# Editing an antibody Fv against TusB

The target is TusB from Methylococcales, a subunit of a bacterial sulfurtransferase complex. The binder is an antibody Fv.

Target sequence: MGVLHLVSRSPGESLALAQCLERAGASDAVLLLEGGVYAAIKDSVLAPKLAGSMQCVTIHALAPDLRARGIAAEEVIAGVVLIEYEGFVELSILHNPIISWS

Starting Fv: VH: QVQLQESGPGLVKPSETLSLTCAVSGYSISSYKTWGWIRQPPGKGLEWIGSIYYSGVTFYNPSLKSRVTISVDTSKNQFSLKLSSVTAADTAVYYCAGGKRLNTLFDNWGQGTLVTVSS VL: QSVLTQPPSVSAAPGQKVTISCSGSSSNIGYNQVSWYQQLPGTAPKKLIYDNSNRPSGIPDRFSGSKSGTSATLGITGLQTGDEADYYCGTILNISNKVFGGGTKLEIK

The site spans a helical stretch carrying G87, E90, L91, I93 and L94, a strand carrying V81 to I83, the neighbouring A63, R67 and E84, and the N-terminal M1. Target residues have no prefix, while H: and L: mark the Fv's heavy and light chains, each numbered sequentially.

Every structure and outcome here is computed, not measured. Each variant is compared with the parent, the best design up to that point.

## Y to V at position L:31, N to I at L:32, I to D at L:95

What follows from two aliphatic side chains in CDR-L1 and an acid in CDR-L3?

Prediction: The variant ranks worse, with no reliable pose. In the parent, L:Y31 packs against A63, L82 and E84 and hydrogen-bonds to R67 and E84, while L:N32 only grazes the target. L:I95 lies against I83, G87, E90 and L91. Valine probably cannot fill the ring's space, and aspartate would bring negative charge beside E90, but the effects cannot be separated.

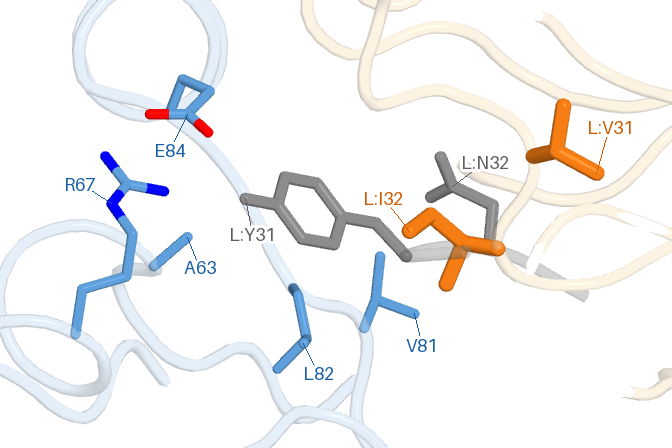
Y to V at L:31 and N to I at L:32, overlaid on the parent's pose near A63, R67, L82 and E84, with old side chains gray, new ones orange and target residues blue. The close-ups each come from a single predicted structure, whose polar contacts are dashed; only those that persist from model to model count as bonds in the text.

## S to R at position H:55, F to I at H:59

How does CDR-H2 take a long cation and the loss of a ring?

Prediction: The pair is damaging, and the complex becomes uncertain. In the parent, H:S55 touches M1 and H:F59 packs against E90 and L94. Arginine may crowd the target's N-terminus, or isoleucine may cover the helix less well.

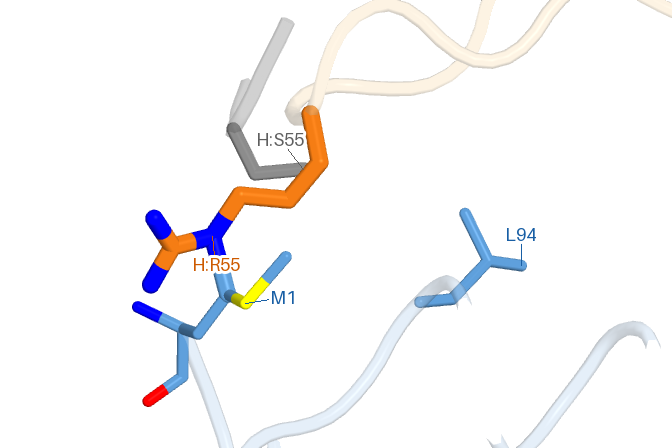
S to R at H:55, beside M1 and L94.

## Y to F at position L:31

What happens when this CDR-L1 ring loses only its hydroxyl?

Prediction: Predicted binding is weaker, and no dependable pose emerges. Phenylalanine cannot make the tyrosine's side-chain hydrogen bonds to R67 and E84. A wholly nonpolar ring may sit poorly between these charges, though that is an inference.

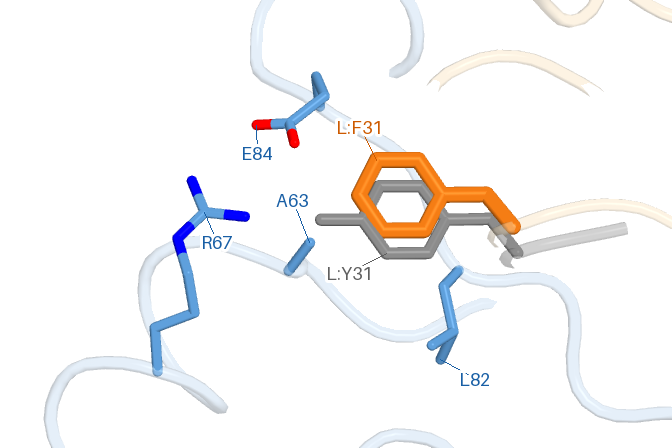
Y to F at L:31, with A63, R67, L82 and E84.

## F to D at position H:59, L to S at H:102

Can small polar residues replace hydrophobic ones in CDR-H2 and CDR-H3?

Prediction: This variant ranks worse and cannot be placed with confidence. Aspartate trades the ring covering E90 and L94 for a charge that could repel E90. H:L102 only brushes T58, L94 and H95, so the first edit is the likelier cause, although neither is isolated.

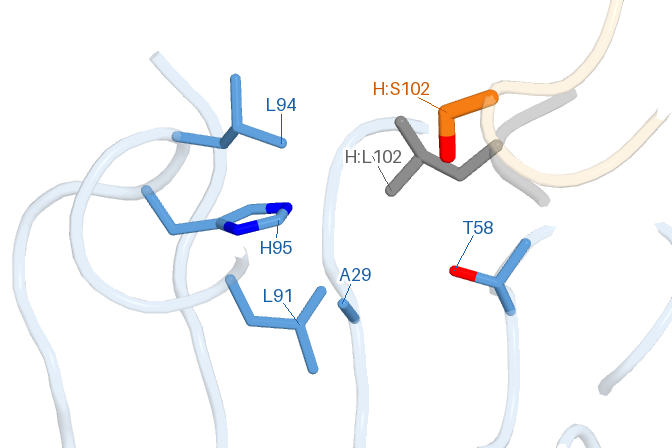
L to S at H:102, overlaid on the parent's pose near T58, L94 and H95.

## S to N at position H:55, R to K at H:101, G to E at L:30

What comes of an amide in CDR-H2, a different cation in CDR-H3 and an acid in CDR-L1?

Prediction: The variant ranks far better and becomes the parent. H:N55 keeps the contact with M1 and adds a hydrogen bond to the backbone of I93, plausibly because its amide reaches farther than a serine hydroxyl. H:K101 grazes M54 and Q55, where arginine had no stable contact. L:E30 gains packing against A73, despite the like charge of E74 nearby. The credit belongs to the three together.

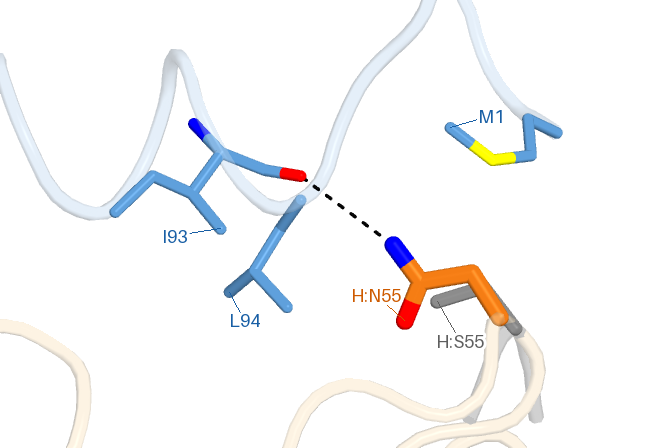
S to N at H:55, with M1, I93 and L94.

## F to L at position H:59

Can an aliphatic side chain stand in for this CDR-H2 ring?

Prediction: Leucine is damaging. Where phenylalanine packs against E90 and L94, it only skims I93 and L94. Elsewhere, L:Y31 loses its hydrogen bond to E84, H:K33 stops packing on S27, and L:N94 trades its hydrogen bond to E86 for packing. The helix seems to need the ring's broad face.

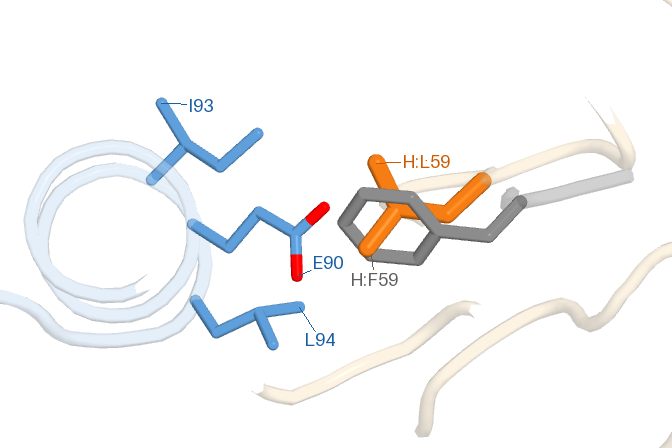
F to L at H:59, with E90, I93 and L94.

## L to Y at position H:102, E to T at L:30, N to W at L:32

How do two new aromatics and a threonine fare in CDR-H3 and CDR-L1?

Prediction: They rank far worse, leaving no credible pose. In this parent, H:L102 packs against L94, L:E30 rests on A73, and L:N32 lightly touches V81 and L82. The rings may be too bulky for these spaces, and the shorter threonine may miss A73.

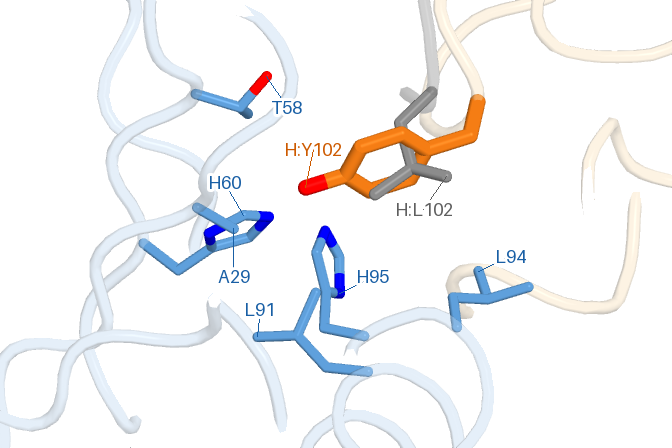
L to Y at H:102, with T58, H60, L91, L94 and H95.

## K to Q at position H:33, I to R at L:95

What if CDR-H1 loses a positive charge while CDR-L3 gains one?

Prediction: Predicted binding is much weaker, with no trustworthy pose. The parent's H:K33 hydrogen-bonds to S27, and L:I95 packs against G87, E90 and L91. Arginine might seem suited to the nearby glutamates, but this spot probably calls for a compact hydrophobe. The glutamine may also contribute.

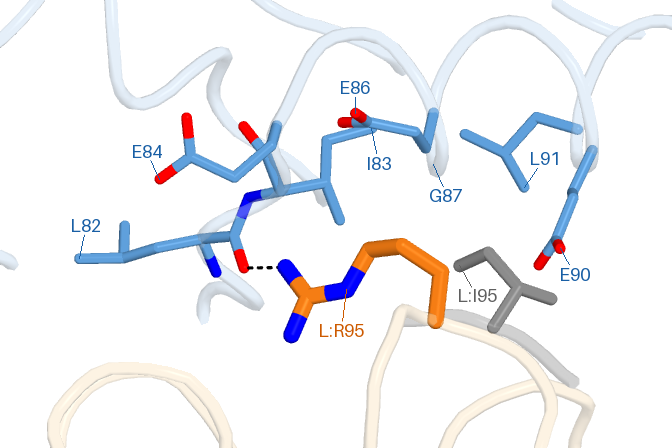
I to R at L:95, with I83, E84, G87, E90 and L91.

## Y to S at position H:54, N to S at H:55

What do two adjacent serines do in CDR-H2?

Prediction: The pair is strongly damaging. H:Y54 packs against M1 and hydrogen-bonds to the backbone of G2, whereas serine makes no lasting contact. H:S55 still touches M1 but lacks the bond to I93. The loop thus loses both links to the target's backbone, and this variant alone cannot say which matters more.

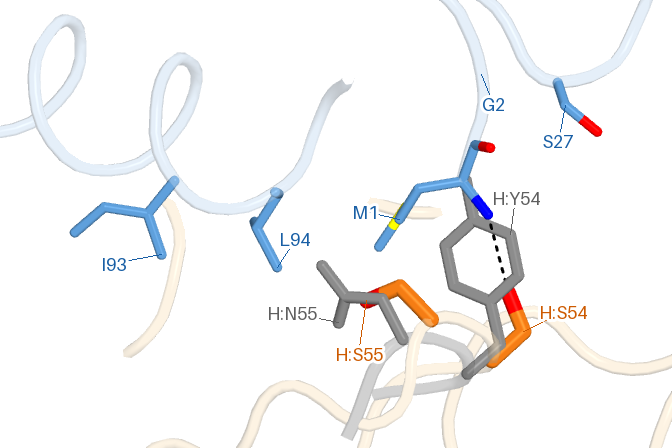
Y to S at H:54 and N to S at H:55, with M1, G2 and I93.

## I to F at position L:92, N to S at L:94

How does CDR-L3 respond to a new ring and a shorter polar residue?

Prediction: The variant ranks better, and both edits are carried forward. L:N94 hydrogen-bonds to E86 and packs on G87; L:S94 bonds to E90 instead, joining L:I95 and L:S96 around that carboxylate. L:I95 gains packing against I83, while H:F59 loses it against E90. Neither residue at L:92 makes steady contact with the target, though an indirect effect on the loop is possible.

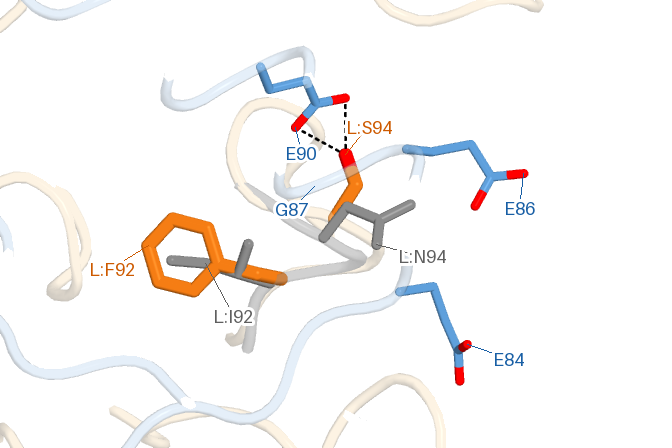
N to S at L:94 and I to F at L:92, with E86, G87 and E90.

## Y to N at position H:54

What happens when an amide replaces this CDR-H2 tyrosine?

Prediction: The edit is advantageous and gives the new parent. Asparagine only grazes M1, giving up the tyrosine's packing and its hydrogen bonds to the backbone of G2 and L94, while H:F59 regains contact with E90. The contacts do not readily explain the gain. Since the tyrosine is dispensable, the double serine variant may have suffered mainly from losing H:N55.

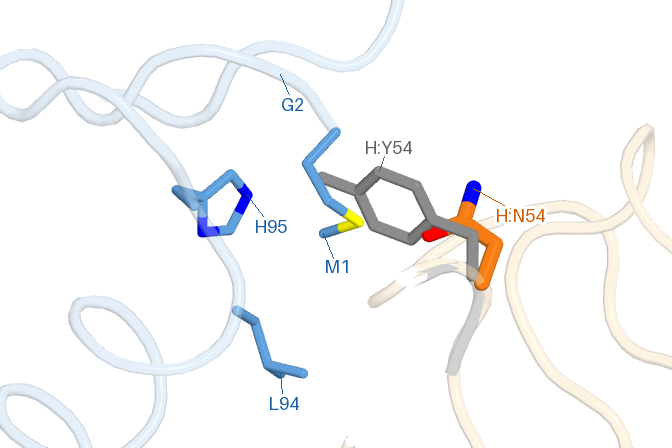
Y to N at H:54, with M1, G2, L94 and H95.

## Q to T at position L:33

Does a shorter polar side chain matter here in CDR-L1?

Prediction: Threonine is tolerated, ranking about level, so the parent stays. Both residues make only slight contact with G79 and V81, suggesting a peripheral position. H:K33 gains a hydrogen bond to the backbone of S27, while L:I95 loses its backbone bond to E90.

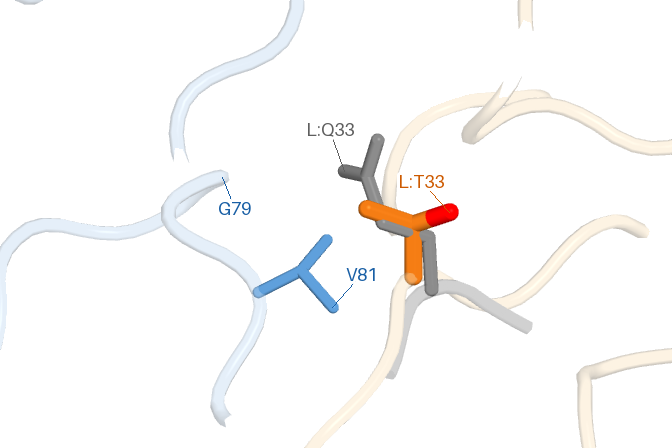
Q to T at L:33, with G79 and V81.

## S to G at position L:96

What is the effect of removing this small CDR-L3 side chain?

Prediction: The variant ranks far worse, and its pose is unresolved. L:S96 hydrogen-bonds to E90 through both backbone and side chain. Glycine removes the hydroxyl and may also loosen the loop that presents the other partners of E90.

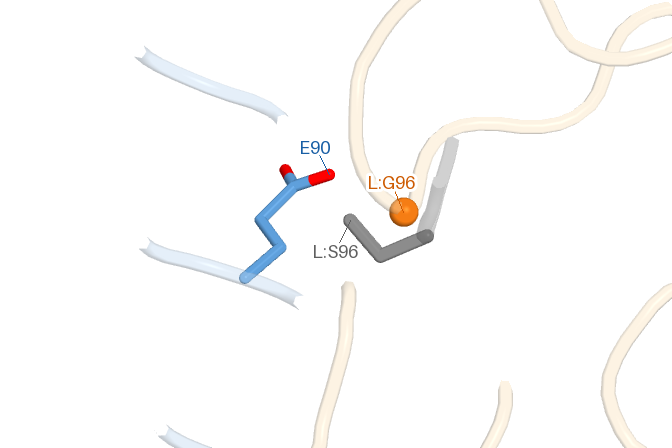
S to G at L:96, overlaid on the parent's pose beside E90.

## Y to W at position L:31

How does a larger aromatic fare at this CDR-L1 position?

Prediction: Tryptophan is tolerated, with no clear gain, and is not kept. It preserves the packing against A63, L82 and E84 and the backbone pairing with L82, but loses the hydrogen bonds to R67 and E84. Contacts from H:F59 and L:S94 to E90 also lapse. The tyrosine's hydroxyl is therefore not indispensable: a broader ring may compensate in a way that phenylalanine, tried on an earlier parent, could not.

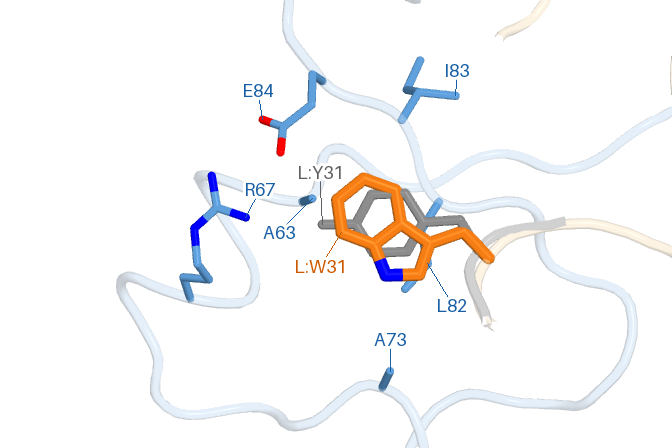
Y to W at L:31, with A63, R67, L82 and E84.

## K to Y at position H:33, N to D at L:97

What do a ring in CDR-H1 and an acid in CDR-L3 change?

Prediction: The ranking is essentially unchanged, and the parent remains. H:K33 now only brushes M1, S27 and H95, whereas tyrosine packs against S27 and hydrogen-bonds to H95. Neither residue at L:97 holds a contact with the target. Added contacts need not improve a design.

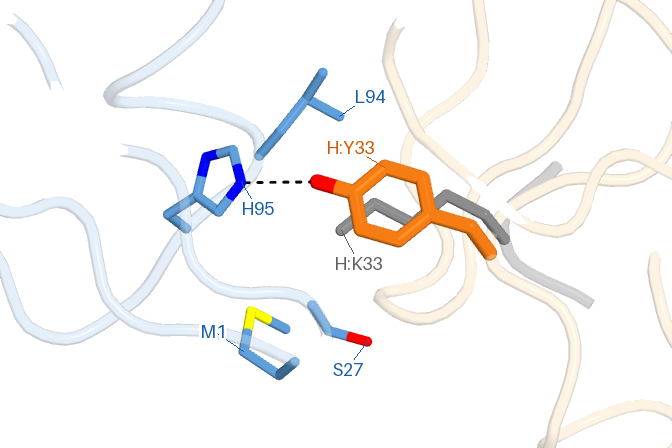
K to Y at H:33, with M1, S27 and H95.

## F to L at position H:59, S to L at L:94, S to F at L:96

What results from a leucine in CDR-H2 and two hydrophobes in CDR-L3?

Prediction: Predicted binding is far weaker, with no convincing pose. Neither new light-chain side chain can hydrogen-bond to E90 as the serines do, and leucine at H:59 was already damaging alone. Together, the edits probably strip E90 of both polar partners and aromatic cover.

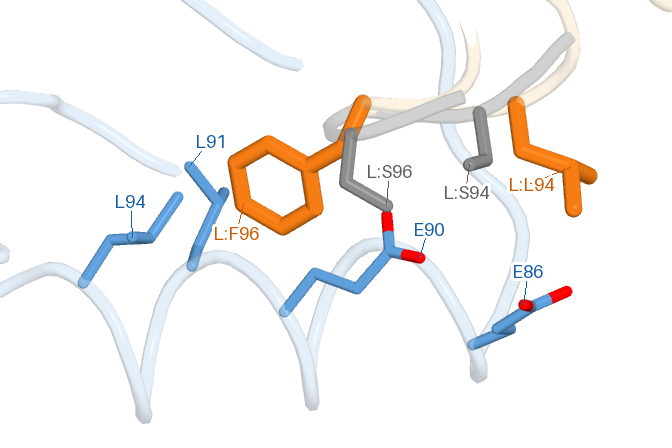
S to F at L:96 and S to L at L:94, overlaid on the parent's pose near E86, E90 and L91.

## What the predictions favor against TusB

The best design is the variant that introduces Y to N at position H:54. It also carries H:N55, H:K101, L:E30, L:F92 and L:S94, ranks far better than the start, and has a confidently predicted interface.

Final Fv: VH: QVQLQESGPGLVKPSETLSLTCAVSGYSISSYKTWGWIRQPPGKGLEWIGSIYNNGVTFYNPSLKSRVTISVDTSKNQFSLKLSSVTAADTAVYYCAGGKKLNTLFDNWGQGTLVTVSS VL: QSVLTQPPSVSAAPGQKVTISCSGSSSNIEYNQVSWYQQLPGTAPKKLIYDNSNRPSGIPDRFSGSKSGTSATLGITGLQTGDEADYYCGTFLSISNKVFGGGTKLEIK

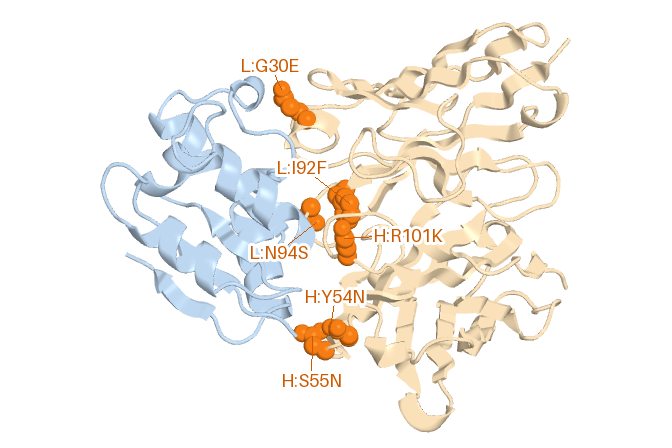
The whole final complex, with the target pale blue, the binder pale orange and side chains that differ from the start as orange spheres.

The predictions favor surrounding E90 with small hydrogen-bond donors, L:S94 and L:S96, while the compact hydrophobe L:I95 packs against I83, G87 and L91. Along the same helix, they favor phenylalanine at H:59, with H:Y53 and H:V57 also covering L94, and an amide at H:55 that reaches the backbone of I93. Against A63, L82 and E84, they favor tyrosine or tryptophan at L:31, its backbone paired with L82.

There is more freedom at H:33, L:33 and L:97, and asparagine is preferred to tyrosine at H:54. The clearest edits to avoid are glycine at L:96, leucine at H:59 and phenylalanine at L:31. Charges at L:95, hydrophobes replacing the serines at L:94 and L:96, and large rings at H:102 or L:32 also look unfavorable, though they were tried only alongside other edits.